Side-chain changes in a minibinder against an insect thioredoxin domain

A phenylalanine at the end of a target helix sits near the middle of this binding site, between a helical surface of aromatic and acidic residues and a largely hydrophobic strand. The target is a thioredoxin domain-containing protein from Neoptera, and the design is a 64-residue minibinder. All structures and mutational effects described here come from computation, and none has been measured in the laboratory.

Target sequence: MLKTSKIFGLRGIFSKSVSSTSASAKSFVIKDHYEFDKKVVNSDVPVIVNFHAEWCDPCKILTPLMETLLSDTKDVNLAVIDVDNNYDLVETFEVKAVPAVLAFRNGVVIDKFIGLIDNKVIEELINKLKVKQV

Starting binder sequence: PKEAAMAAFRAMMEKKMKEEAKEILEEAKEAGGGEEVIKETKLRLRFLRLKFQLRIFVFNQLLQ

A model of the two together, with the target as the first chain:
């Protein structure tokens, strides 16, 4: 049983410069729909939501990429959702495949992507979330 | 034109959302009025609104 490897594997990817840091973008794992409501729907800042699964090989590329691209931004948070533990959220948001990305601002979905997306799309999404939309 | 289609779709979605909201409220009524049932019901209704807001958002993108 290697329980600790799941926690530390993701954390260690970018530890090279941890020594200097106050918190950048907040990244958190959503455990249930109550936590989603509190940390995503009722968030004071926009939240990018990344749906993933342990069996999803493209997700292993996208999740660290999103953490990297958001690491220098305090204005947008990252929520990570394991679809195997959150079937109600998967059903509610009609997530038909992983990886999938939703963007929330002020309790409203402003964008949705199904499938792997690249740096350019992620950067455009981040910029869109920082610009106040009508 | 596109505005009329958007208004019709929004009206249809709001009607469907209200129908589903009624079902959620009936289930809550049958479960009793305990504090945990109320909290869960409010959460389900909030997520219901997000579900339909997302459908409306996607439809608007298709009209582009």
């Amino acid at each position: 049983m290697l329980k600790t490897s799941k926690i530390f594997g993701l954390r260690g990817i970018f530890s090279k410069s941890v020594s200097s840091t106050s918190a950048s973008a907040k990244s958190f794992v959503i455990k249930d729909h109550y936590e989603f409501d509190k940390k995503v729907v009722n968030s004071d800042v926009p939240v990018i939501v990344n749906f993933h699964a342990e069996w999803c090989d493209p997700c292993k590329i996208l999740t660290p990429l999103m953490e990297t691209l958001l690491s220098d931004t305090k204005d947008v948070n990252l929520a990570v959702i394991d679809v195997d533990n959150n079937y109600d959220l998967v059903e509610t948001f009609e997530v038909k495949a992983v990886p999938a990305v939703l963007a929330f601002r002020n309790g409203v979905v402003i964008d949705k992507f199904i499938g792997l997306i690249d740096n350019k799309v992620i950067e455009e999404l981040i910029n869109k979330l920082k610009v106040k939309q009508v | 034109p596109k505005e009329a289609a958007m208004a019709a779709f929004r009206a249809m979605m709001e009607k469907k959302m209200k129908e589903e909201a009624k079902e959620i409220l009936e289930e809550a009524k049958e479960a009793g009025g305990g504090e945990e049932v109320i909290k869960e019901t409010k959460l389900r209704l909030r997520f219901l609104r997000l579900k339909f807001q997302l459908r409306i958002f996607v439809f608007n993108q298709l009209l582009q």

That phenylalanine is Phe93, and the binder meets it with its second helix. The early turns of this helix face target His33, Tyr34 and Asp37, while the later turns follow the target strand from Val108 to Lys112. Each step mutates the running best and is judged against it.

1. R55M replaces binder Arg55, which forms a salt bridge with Glu94 in a target loop. The mutation is expected to hurt, and arginine stays. The variant cannot be placed reliably on the target. Methionine is long but uncharged, so the loss of the charge pair is the likely cause.

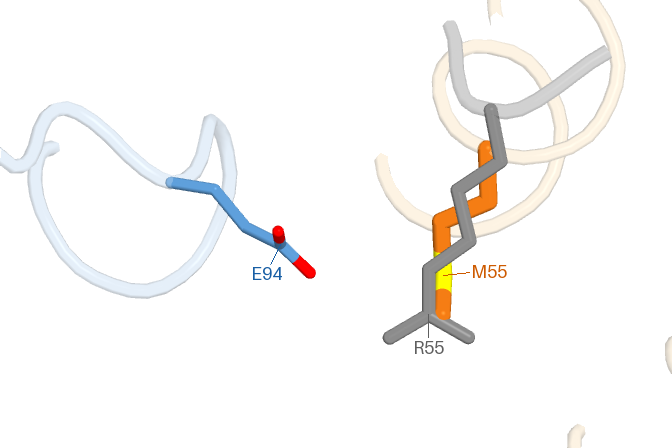
R55M beside target Glu94, with the old side chain in gray, the new one in orange and target residues in blue. Dashes in these pictures mark polar contacts in a single prediction; only those that persist from model to model count as bonds in the text.

2. E40Y puts tyrosine in place of binder Glu40, which hydrogen-bonds to target His33 and Tyr34. This is expected to hurt, leaving the starting design as the running best. No dependable binding arrangement emerges, perhaps because a bulky ring is hard to accommodate beside the target's own rings.

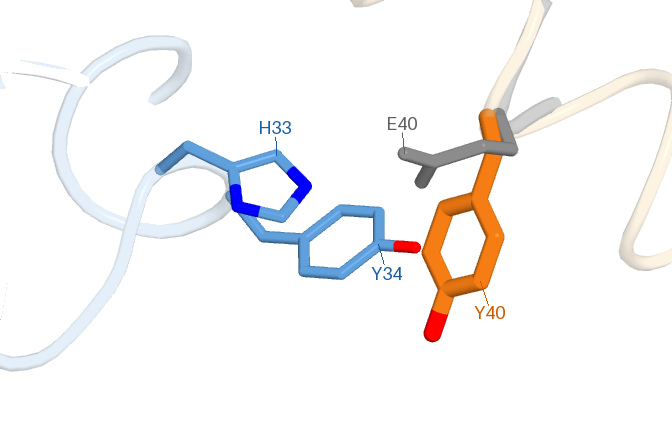
E40Y laid onto the earlier design's pose, with target His33 and Tyr34.

3. P1S changes the binder's first residue, a loop proline with no lasting contact to the target. The expected effect is neutral, and the mutation is not kept. Serine makes no persistent contact either, which presumably explains the result.

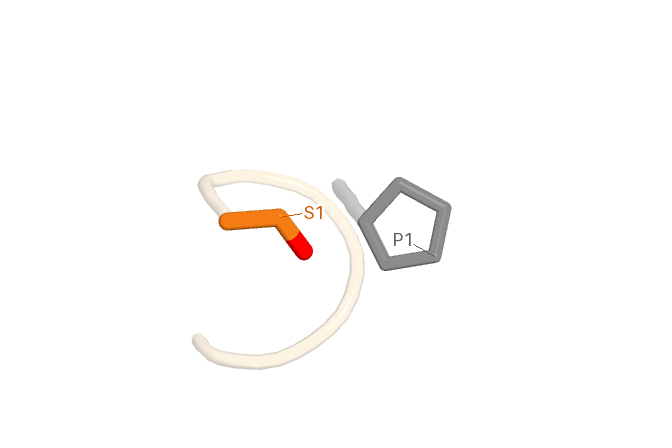
P1S, with no target residue near enough to be drawn.

4. E40Q removes the charge from binder Glu40, the hydrogen-bonding partner of target His33 and Tyr34. It is expected to make little difference, so glutamate remains. Gln40 keeps the bond to Tyr34, while binder Arg46 and Phe47 gain packing against target Asp37 and Thr92, respectively. The negative charge appears dispensable.

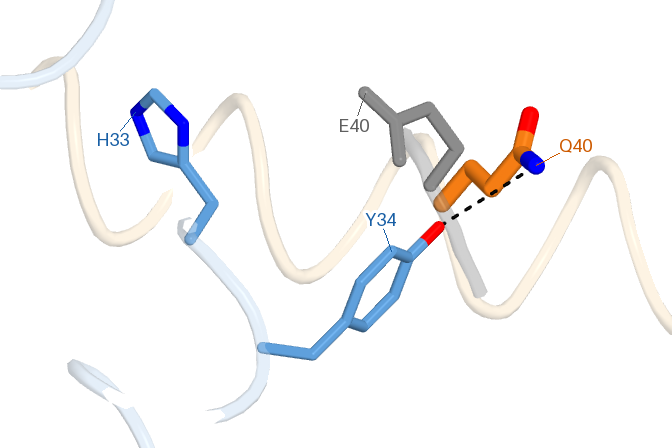
E40Q next to target His33 and Tyr34.

5. L43M alters binder Leu43, which rests against His33, Tyr34 and Asp37 on a target helix. The mutation is expected to help and enters the running best. Met43 touches the same residues, and binder Glu40 now also packs against Tyr34. A flexible, unbranched side chain may follow this surface more closely than leucine can.

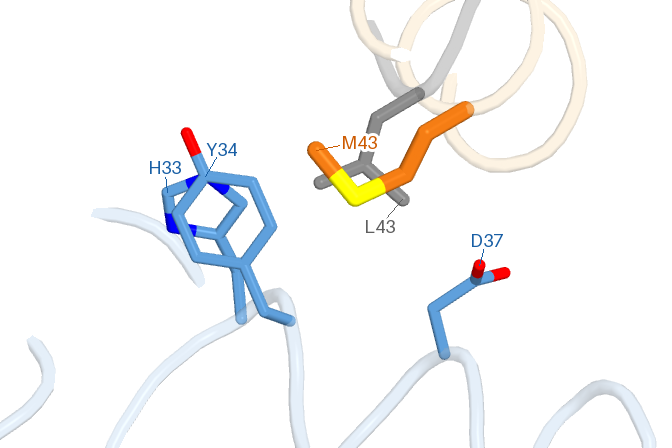
L43M with target His33, Tyr34 and Asp37.

6. E40R reverses the charge of binder Glu40, which now both hydrogen-bonds to and leans on target Tyr34. The reversal is expected to hurt and is discarded. Arg40 only grazes Tyr34, although binder Arg55 gains packing against target Glu94. A long, positive side chain may fit this edge of the site poorly.

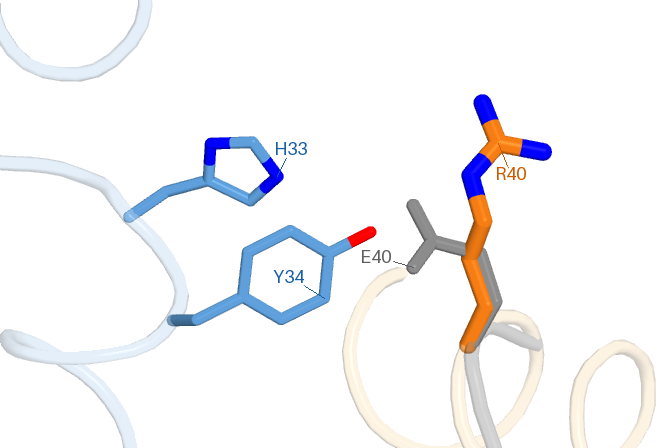
E40R alongside target His33 and Tyr34.

7. Q53V substitutes valine for binder Gln53, which lies against target Val109 and hydrogen-bonds to its backbone. This is expected to hurt badly, and glutamine is retained. The modelled complex becomes uncertain. Valine's side chain cannot hydrogen-bond to the strand, and its branching close to the backbone suits a helix poorly; either could contribute.

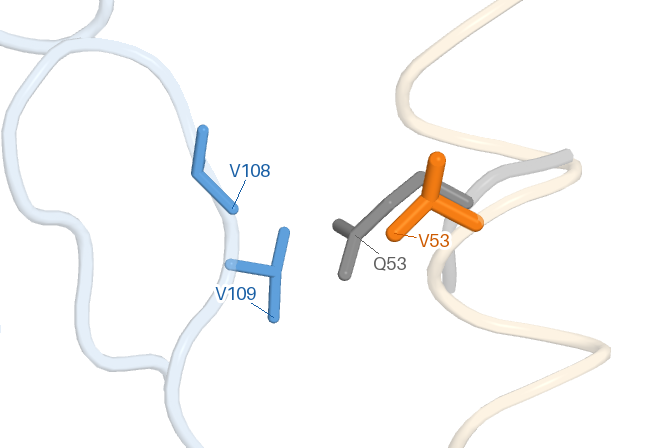
Q53V facing target Val108 and Val109.

8. Q61W places tryptophan near the binder's C-terminus, where Gln61 only brushes target Asp111 and Lys112. The change is expected to hurt, so the running best stands. Trp61 makes just a glancing contact with Lys112. Such slight contacts explain little, though the large ring may find nowhere to bury itself.

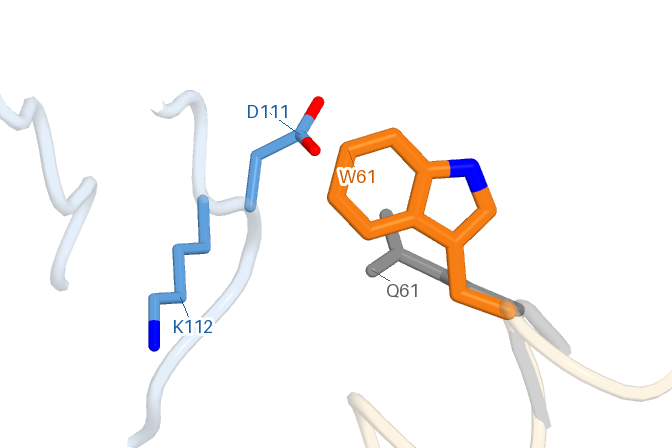
Q61W near target Asp111 and Lys112.

9. F47N exchanges binder Phe47, nestled among target His33, Phe36, Asp37 and Leu89, for asparagine. It is expected to hurt severely and is dropped. The variant has no reliable placement on the target, probably because a small polar amide cannot cover the largely hydrophobic patch that the ring occupies.

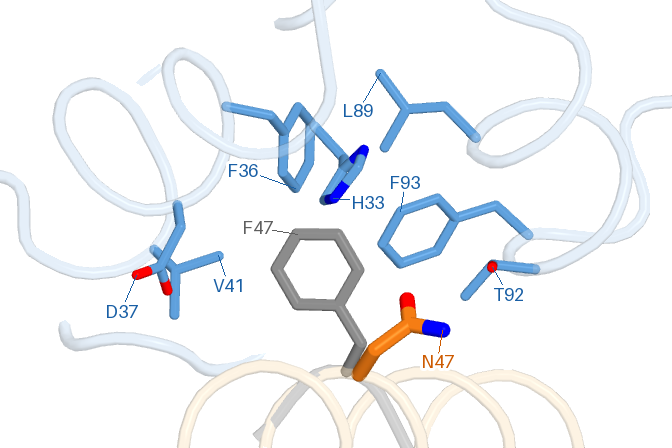
F47N laid onto the earlier design's pose, with target residues including His33, Phe36, Asp37 and Leu89.

10. L50A shortens binder Leu50, which contacts target Val41, Phe93 and Phe104. The mutation is expected to help and is carried forward with L43M. Ala50 touches only Phe93, and the surrounding contacts shift: binder Arg46 reaches target Asn42, binder Gln53 trades its packing and backbone bond at Val109 for contact with Val108, and target Lys112 passes from binder Leu54 to Phe57. The smaller side chain may let the helix settle differently, outweighing the lost hydrophobic contact.

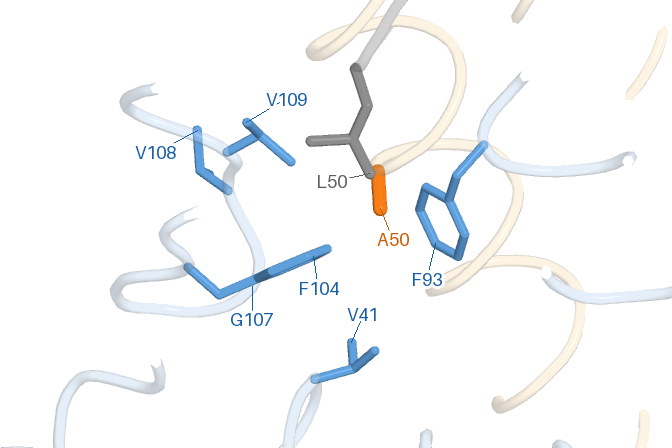
L50A amid target residues including Val41, Phe93 and Phe104.

11. F57L replaces binder Phe57, whose ring lies across Ile110, Asp111 and Lys112 of the target strand. Leucine is expected to help, and it joins the running best. Leu57 meets Val109, Ile110 and Asp111. Elsewhere, binder Phe47 reaches target Val41, Leu54 recovers target Lys112, and Gln61 hydrogen-bonds to target Asp111. A more compact hydrophobic group plausibly seats this end of the helix better.

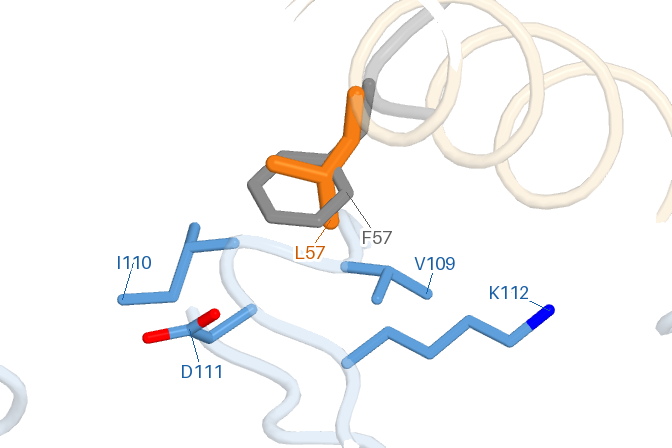
F57L along target Val109, Ile110, Asp111 and Lys112.

12. E40L makes binder position 40 hydrophobic, where glutamate hydrogen-bonds to target Tyr34. The substitution is expected to hurt and is set aside. Leu40 scarcely reaches Tyr34, so it may give up a polar interaction while leaving a greasy side chain exposed.

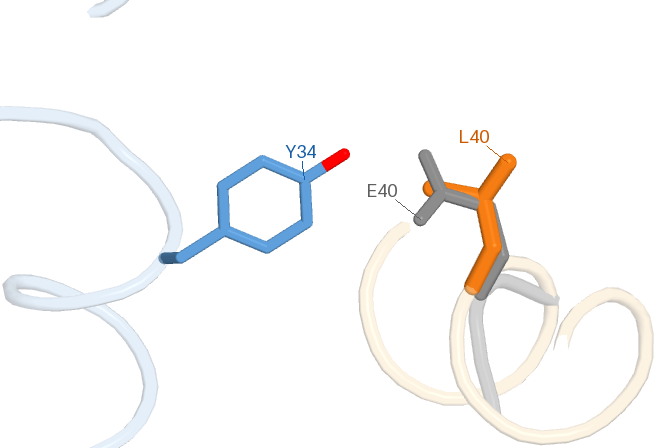
E40L beside target Tyr34.

13. F47Y adds a hydroxyl to binder Phe47, now in contact with target His33, Phe36, Asp37, Val41 and Leu89. No appreciable change is expected, and phenylalanine stays. Tyr47 keeps those contacts, adds Phe93 and hydrogen-bonds to the backbone of His33 and Asp37. The new bonds may merely repay the cost of taking the hydroxyl out of water.

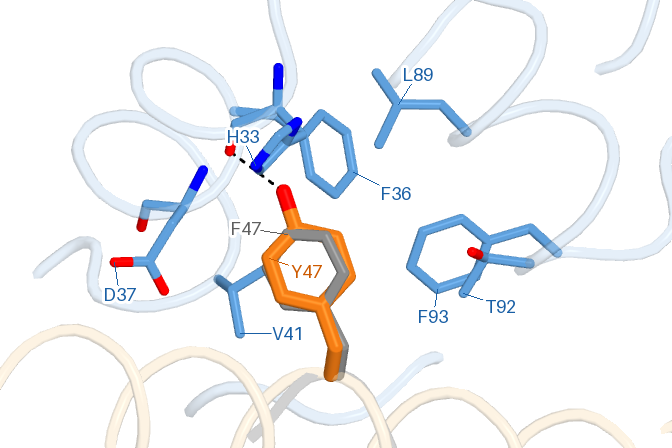
F47Y among target residues including His33, Phe36, Asp37 and Phe93.

14. Q53S trims binder Gln53, which at this stage packs only against target Val108. This is expected to help, and the variant becomes the running best. Ser53 keeps that contact and restores the hydrogen bond to the Val109 backbone. Binder Arg49 gains target Val108 and a bond to the Asn106 backbone, Phe47 exchanges target Val41 for Phe93, and Glu40 loses its bond to target Tyr34. A short polar side chain seems to match the gap between helix and strand.

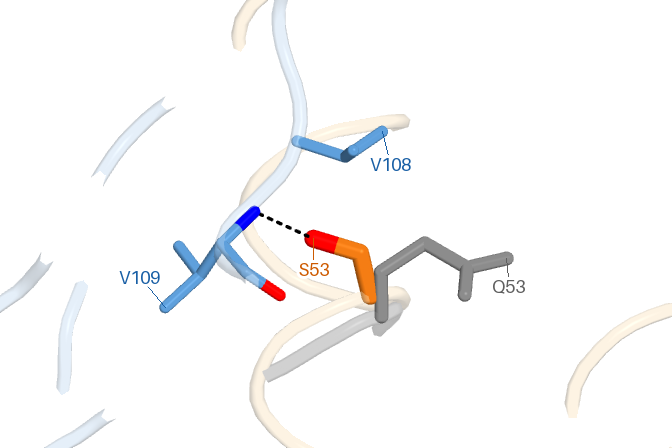
Q53S facing target Val108 and Val109.

15. F47Y is applied to the new running best, in which binder Phe47 touches target His33, Phe36, Asp37, Leu89 and Phe93. It is expected neither to help nor to hurt, and is not adopted. Tyr47 again bonds to the His33 and Asp37 backbone, and its packing gains Val41 but drops His33, while binder Arg46 loses contact with Val41. The aromatic ring common to both residues is probably what matters.

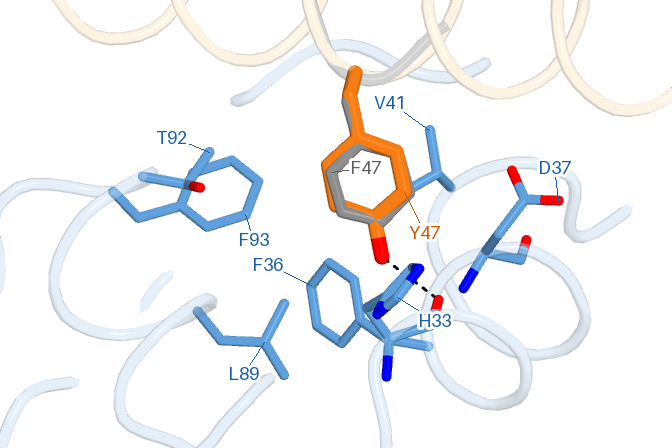
F47Y with target residues including His33, Asp37, Val41 and Leu89.

16. R46I replaces binder Arg46, which forms a salt bridge with target Asp37 and lies along Val41 and Asn42. The mutation is expected to hurt greatly, so arginine is kept. No trustworthy model of the complex results. Isoleucine has neither the charge nor the reach of arginine, and both losses may matter.

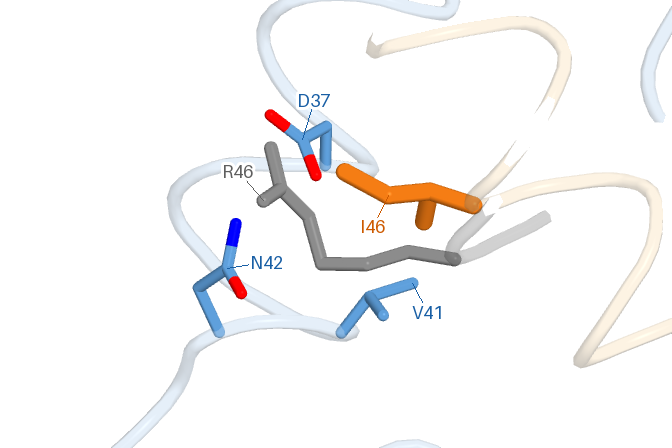
R46I with target Asp37, Val41 and Asn42.

17. E40A reduces the side chain of binder Glu40, by now only skimming target Tyr34, to a methyl group. Little change is expected, and the running best is unaltered. Ala40 has no sustained target contact. In this background the position seems to contribute little, which suggests that tyrosine, arginine and leucine bring penalties of their own in the earlier steps.

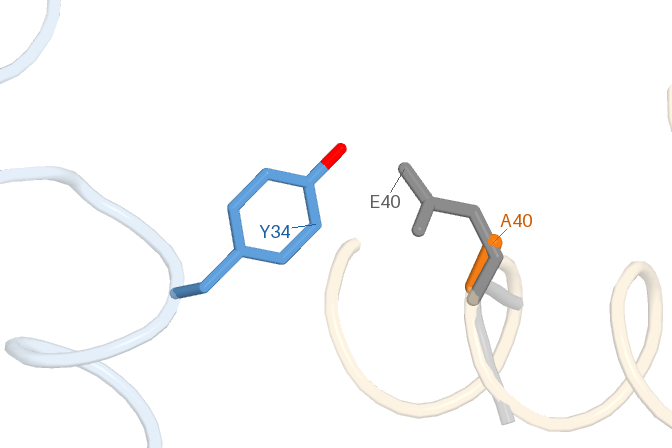
E40A near target Tyr34.

The overall best design is the one from step 14, carrying L43M+L50A+Q53S+F57L. Together these mutations are expected to help greatly relative to the starting design, and the interface is predicted with confidence.

Final binder sequence: PKEAAMAAFRAMMEKKMKEEAKEILEEAKEAGGGEEVIKETKMRLRFLRAKFSLRILVFNQLLQ

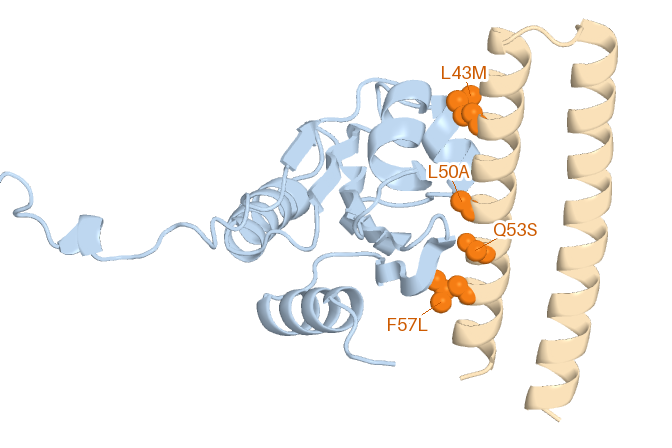
The whole final complex, with the target in pale blue, the binder in pale orange and the side chains that differ from the start as orange spheres.

The predictions favor a single binder helix with a hydrophobic face flanked by positive charges. Position 47 calls for an aromatic ring, phenylalanine or tyrosine, against target Phe36, Leu89 and Phe93. Arginines at 46 and 55 pair with target Asp37 and Glu94, and methionine is preferred to leucine at 43, beside target His33 and Tyr34. Binder Leu54 covers target Phe93, Val109 and Lys112, while Arg49 and Lys51 reach target Asn106 and Thr92, respectively, although no step tests these three positions.

Over Phe93 and along the target strand, the predictions favor smaller side chains: alanine at binder position 50, leucine at 57, and at 53 a serine that can hydrogen-bond to the Val109 backbone. They disfavor hydrophobic replacements for either salt-bridging arginine, a small polar residue at 47, valine at 53 and tryptophan at 61. Position 40, at the rim, accepts glutamate, glutamine or alanine in the backgrounds tested, but fares worse with tyrosine, arginine or leucine.